How can a binder grip a surface where oily side chains sit among charges and exposed backbone groups? That is the problem at this site on a probable inosine/xanthosine triphosphatase from Saccharolobus islandicus, approached here with variants of a 94-residue helical minibinder. Every structure is predicted, and every reported effect rests on a computed assessment of the interface rather than a measurement.

Target sequence: MVTIALGSKNPVKINATKEALDVLKLNWDLIGIEVDSGVDKQPFCDQTYVGARNRALNVIRVTNADIGLGIEGGVCNVYGKFIANAVVYVITKEGLENFAISSSFTLPSSMVSLILQGKELGEASDIIFKTNNSKTKEGAIGLLTNNVINRKMLYVQPIVLALYPIYNTMINNTPF

Starting binder, the first lead: SADEERRASERFLRAAVRLARLDPEADRLARDVLRAFRENGDGNQNPLYYALYRLNKRLRELQADPDASDEIKASAREIKGLNDEVEDFLLRRQ

Predicted starting complex, target first:
Amino acid sequence: MVTIALGSKNPVKINATKEALDVLKLNWDLIGIEVDSGVDKQPFCDQTYVGARNRALNVIRVTNADIGLGIEGGVCNVYGKFIANAVVYVITKEGLENFAISSSFTLPSSMVSLILQGKELGEASDIIFKTNNSKTKEGAIGLLTNNVINRKMLYVQPIVLALYPIYNTMINNTPF
Amino acid sequence: SADEERRASERFLRAAVRLARLDPEADRLARDVLRAFRENGDGNQNPLYYALYRLNKRLRELQADPDASDEIKASAREIKGLNDEVEDFLLRRQ
């Protein structure tokens, strides 16, 4: 029985991981455990990747899981616009590492201003939309897209992408 | 313009030096903002944006801290006002 440990207790991240495993037809045991990301709660750019990797490393270290998974959301100015996305990082106890990056979406200037004033993306989104605790629900992406794309959907695809070196039988013996 | 950037940098430096005596973390973060501003003025500005986020987060913590002295709270407000001017300038350049 393969055990996969997610370095978060955020219910959206847990549910996205469950959905990814279900779509892949993988009967793995999932456990979610909160771990230190080693970065600020609102990472920018490369810090998002660092946070995701740290979560994967820390969760596999404190568990007997076969696979450690880290998911970190962040923001970055790319092509002159602020975007939000998430990094998914995977590591196995044999030392295989991989990652994937979610779809990115631009942020309105009102959210960017609030973030630069020291607020997390979820806080900025809650202020603009007069909502509460969107980080564990629709997220900024859900509020911006009238819930056509929600935060769970944002995570499922990069989880599938990050895991392919493990589940794809045509290449799972190929070093990275 | 270059003159606007220089004047904003000088005001920010003076405010950051005053705060340096009062909160070592805010001092370090203010120095990070100044370094990022000078090193990335016309290139990749993400280090500056991140430094502004972190400094403003700390300043909000200090302003909300019931145990922080009135002097610390006044310094935090002054630096935040200068950061808002710099932020407005930077966002207009995008």

## Round 1: Y49->L

Binder Y49, on helix 3, lies against target F44, N77, F82 and L116. What does the mutation Y49->L do?

It comes out behind the start in the prediction, so Y49 stays. Leucine retains the other partners but misses target F44, suggesting that this largely nonpolar patch needs the ring's reach.

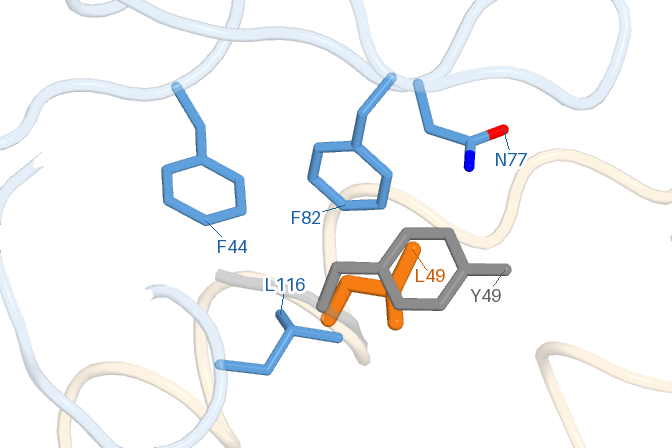
Y49->L beside target F44, N77, F82 and L116, with the old side chain gray, the new one orange and target residues blue. Throughout, dashed lines are the polar contacts of just the one model drawn; the description keeps to bonds found in a majority of the models.

## Round 2: Y50->R

Next along helix 3, Y50 touches target D40, F44 and Q47. How does Y50->R compare?

The prediction is about level, and the start remains the current lead. Binder R50 and R54 form salt bridges to target D40, while binder K57 and Y53 lose their bonds to it. These exchanges may cancel out.

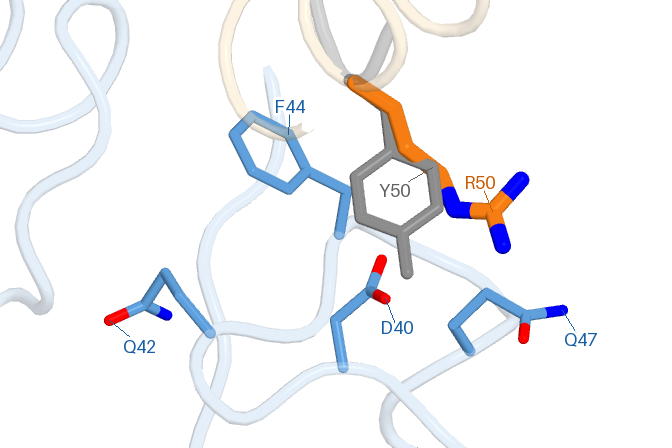
Y50->R with target D40, Q42, F44 and Q47.

## Round 3: D84->L

Binder D84, on helix 4, only grazes target Q117. What follows from D84->L?

The variant comes out even in the prediction and is set aside. Leucine rests against target Q117, but that contact apparently adds little in this design.

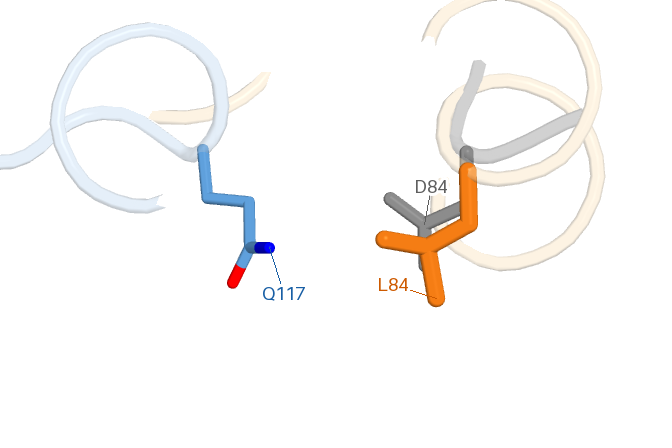
D84->L near target Q117.

## Round 4: E87->I

Also on helix 4, E87 hydrogen-bonds to target S113 and leans on target L116. Where does E87->I land?

Far ahead in the prediction, making it the current lead. Isoleucine gives up the hydrogen bond and stays against target L116, while binder R60 gains bonds to target E123 and the G118 backbone. Burying a carboxylate costs favorable interactions with water, so a nonpolar residue probably suits this spot beside leucine better.

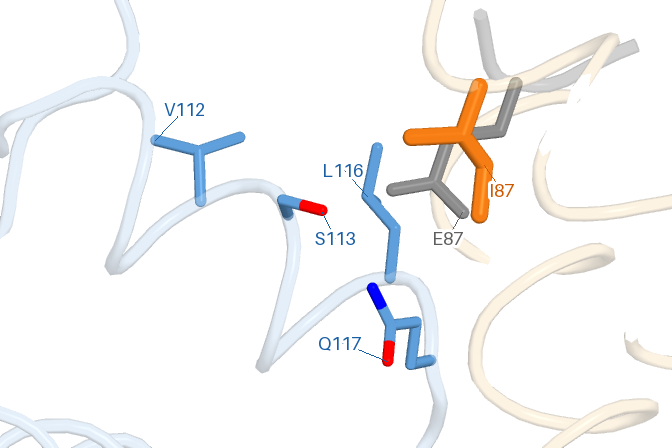
E87->I among target V112, S113, L116 and Q117.

## Round 5: Y50->R/R77->E

In the current lead, Y50 touches target F44, while R77 on helix 4 has no lasting target contact. What happens with Y50->R/R77->E?

The pair comes out slightly ahead in the prediction, and both mutations are carried forward. R50 still touches target F44 and, with binder R54, forms salt bridges to target D40 in place of binder K57. Binder Y53 moves its hydrogen bond from target D40 to the Q42 backbone. E77 finds no steady partner. Charge pairing may help, but Y50->R alone was neutral earlier, and neither mutation can claim the credit.

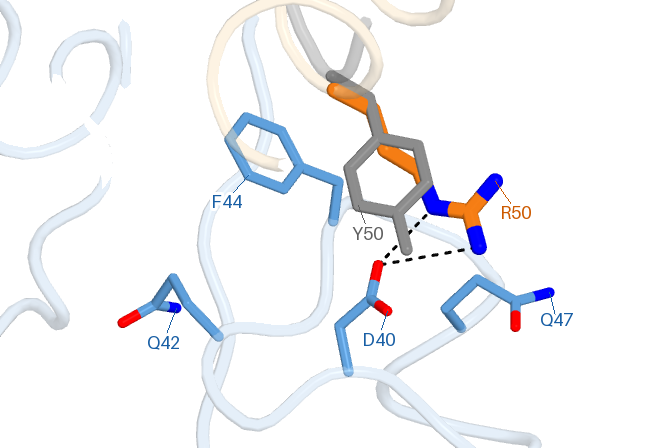
Y50->R beside target D40, Q42, F44 and Q47.

## Round 6: R35->E

Binder R35, on helix 2, makes no persistent contact with the target. Does the charge reversal R35->E matter?

The two designs finish about level in the prediction, and R35 stays. Glutamate also lacks a steady target contact, which probably explains the indifference.

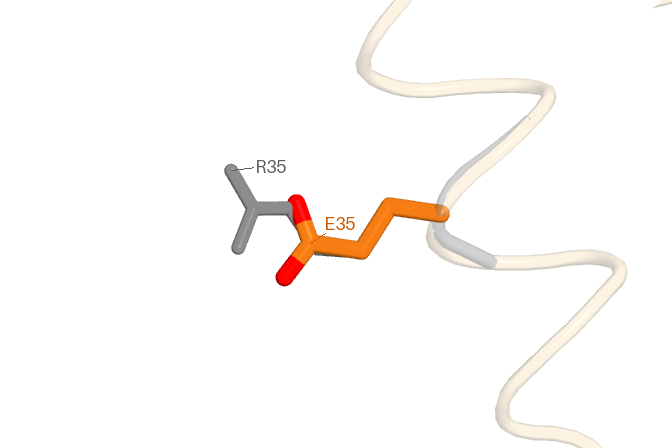
R35->E, with no target residue near enough to draw.

## Round 7: R21->E/D84->L

Binder R21, on helix 1, has no regular target partner, and D84 just brushes target Q117. How does R21->E/D84->L fare?

It falls behind in the prediction, and neither mutation is kept. L84 settles against target Q117, while E21 remains unengaged. These contacts do not explain the setback.

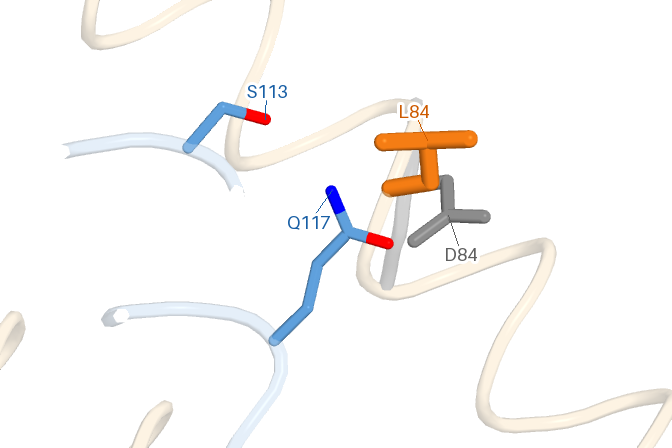
D84->L with target S113 and Q117.

## Round 8: L91->V

In the current lead, L91 on helix 4 sits against target V112 and S113. What comes of shortening it with L91->V?

The prediction is essentially unchanged, so L91 remains. Valine touches target S109 instead, suggesting that this position has some latitude in how it fits.

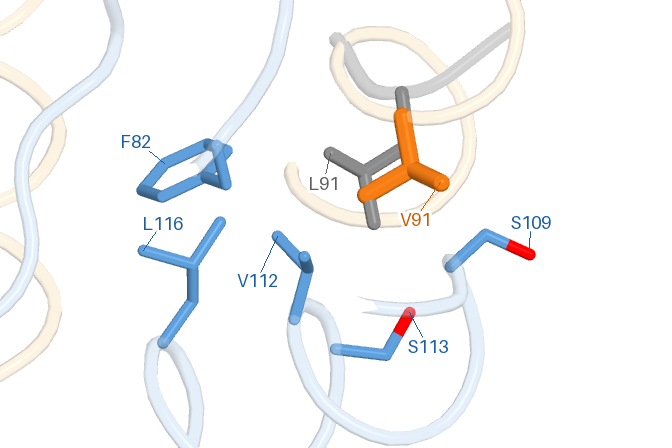
L91->V among target F82, S109, V112, S113 and L116.

## Round 9: Y49->L

Binder Y49 still meets target F44, N77, F82 and L116. What does Y49->L do now that the binder carries R50, E77 and I87?

The mutation comes out far behind in the prediction and is dropped. Leucine again misses target F44, and binder R50 switches its salt bridge from target D40 to D46. Losing F44 is common to both attempts, making it a likely cause.

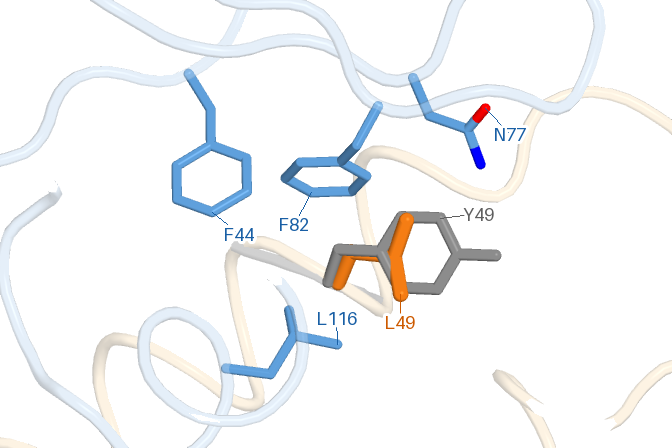
Y49->L with target F44, N77, F82 and L116.

## Round 10: N56->L

Binder N56, on helix 3, hydrogen-bonds to the backbone of target L116 and touches target Q117. How does the similarly sized replacement N56->L compare?

The prediction puts it far behind, and N56 stays. Leucine touches target Q117 but cannot make the hydrogen bond, probably leaving a backbone group unsatisfied. Binder R60 also trades its bonds to target G118 and E123 for bonds to Q117.

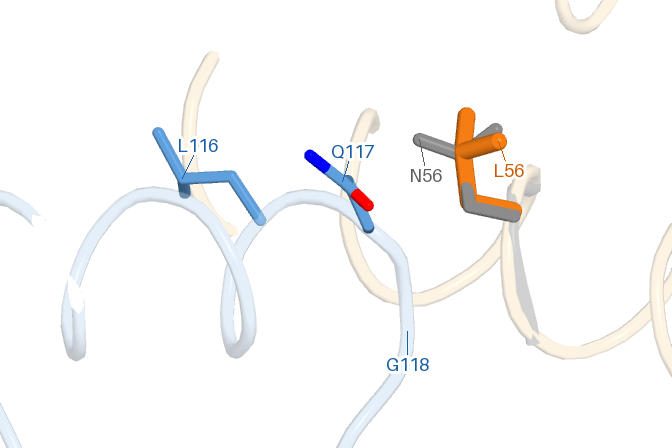
N56->L beside target L116, Q117 and G118.

## Round 11: D84->L

Binder D84 still scarcely reaches target Q117. What does D84->L do alone in the current lead?

It comes out slightly ahead in the prediction and is adopted. Leucine lies against target Q117, perhaps extending the nonpolar surface of binder I87, which was absent in round 3. Since round 7 began from the same design, its setback points to R21->E, at least in that combination.

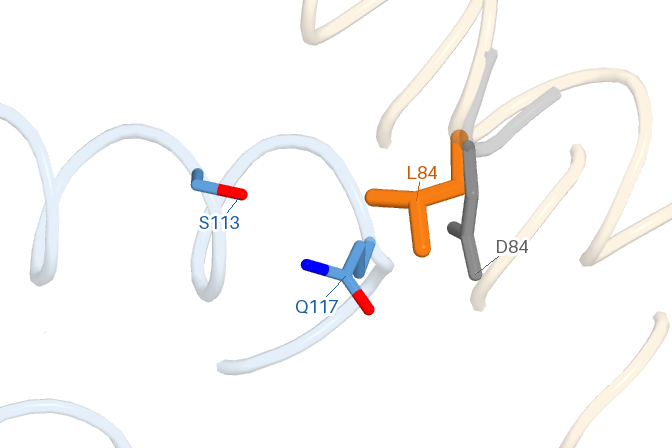
D84->L near target S113 and Q117.

## Round 12: R60->E

Binder R60, on helix 3, hydrogen-bonds to the target G118 backbone and pairs with target E123, while lying against the like charge of target K119. Which way does R60->E go?

The variant ends up behind in the prediction and is discarded. Glutamate forms a salt bridge with target K119 but loses G118 and E123, which together seem to matter more than relieving the repulsion.

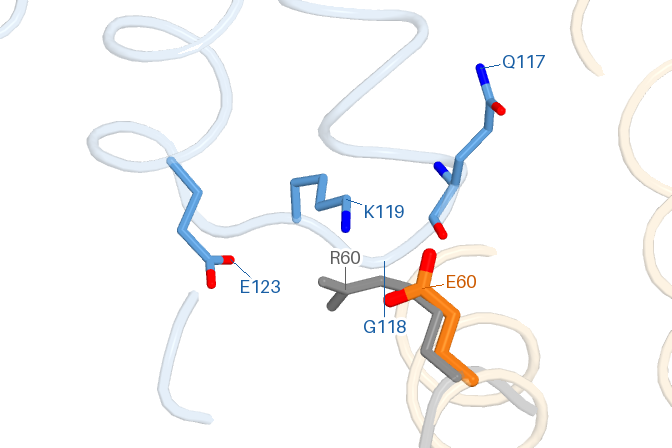
R60->E with target Q117, G118, K119 and E123.

## Round 13: R54->H

Binder R54, on helix 3, lies against target D40 and forms a salt bridge with it. What is the effect of R54->H?

It roughly ties with the current lead in the prediction, so R54 is retained. Histidine touches target D40 without the salt bridge. Binder Y53 regains its hydrogen bond to that residue and binder R50 pairs with target D46, possibly compensating. Binder Y49 also loses target F44, so that contact alone may not explain tyrosine's value.

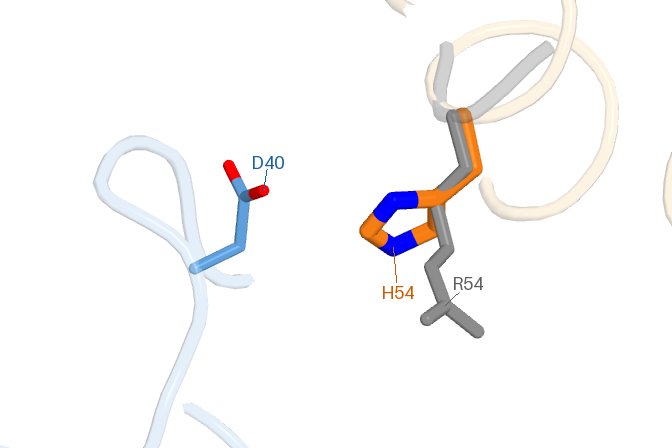
R54->H beside target D40.

## Round 14: N46->W/Q94->H

In a binder loop, N46 touches target C45 and N77 and hydrogen-bonds to the latter's backbone. The binder's terminal Q94 skims target G80. What results from N46->W/Q94->H?

Together they come out far behind in the prediction, and both are dropped. Tryptophan lies against target F44, C45 and D46 without the N77 bond, while H94 still only skims target G80. The lost backbone bond is a plausible cause, though neither mutation is tested alone.

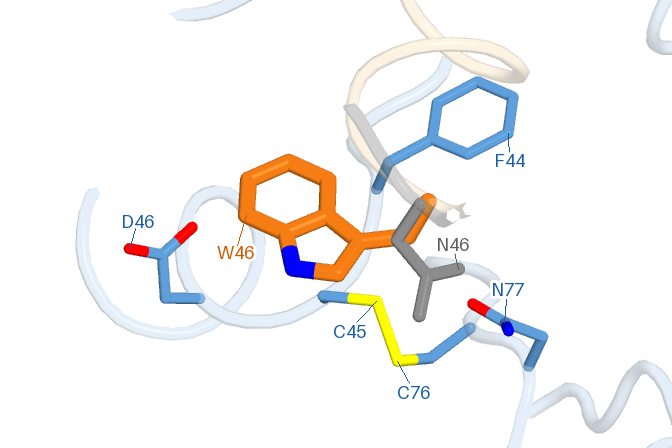
N46->W among target F44, C45, D46, C76 and N77.

## Round 15: R60->T

Binder R60 spans target G118, K119 and E123. How does the short, neutral replacement R60->T fare?

Threonine comes out behind in the prediction, leaving R60 in place. It makes only glancing contact with target Q117. As with glutamate, losing arginine's reach to target G118 and E123 is the likely cost.

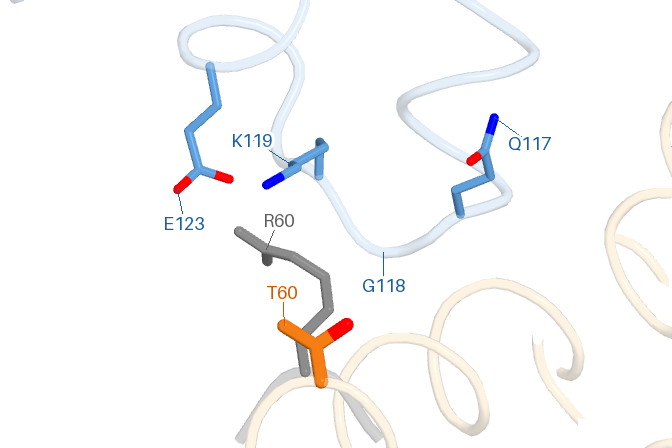
R60->T near target Q117, G118, K119 and E123.

## Round 16: R50->Y/N56->H

Binder R50 now rests on target F44, while N56 bonds to the target L116 backbone and touches target Q117. Where does R50->Y/N56->H place?

The prediction has it behind, and the current lead stands. Y50 touches target F44 and Q47, and contacts around target D40 rearrange. H56 keeps target Q117 but loses the backbone bond. That echoes round 10 and may be the cause, although the mutations' effects cannot be separated.

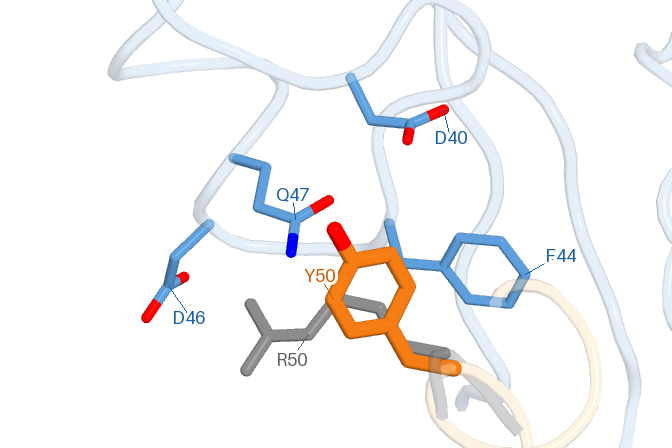
R50->Y with target D40, F44, D46 and Q47.

The best design overall is that of round 11, which carries Y50->R/R77->E/D84->L/E87->I and comes out far ahead of the start, with a confidently predicted interface.

Its sequence: SADEERRASERFLRAAVRLARLDPEADRLARDVLRAFRENGDGNQNPLYRALYRLNKRLRELQADPDASDEIKASAEEIKGLNLEVIDFLLRRQ

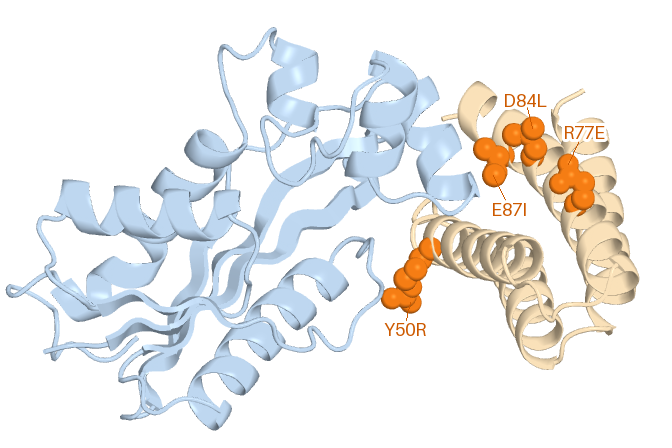
The final complex, with the target pale blue, the binder pale orange and side chains that differ from the start as orange spheres.

Against this target, the predictions favor a nonpolar face on binder helix 4. Isoleucine at 87, beside target L116, brings the largest gain, leucine at 84 adds a little once I87 is present, and either leucine or valine serves at 91.

Elsewhere on the binder, they favor an aromatic ring at 49 across target F44, F82 and L116, asparagine at 56 to bond with the target L116 backbone, and a long, positive arginine at 60 to reach target G118 and E123. Binder N46, bonded to the target N77 backbone, also looks worth keeping, though the evidence comes from a paired mutation. Binder Y53 lies against target D40, Q42, F44 and G118 but is never varied, while binder positions 50 and 54 tolerate some exchange.

The predictions argue against shrinking binder Y49 to leucine, shortening R60 or reversing its charge, and trading the binder's hydrogen bonds with the target backbone for nonpolar contact or bulk.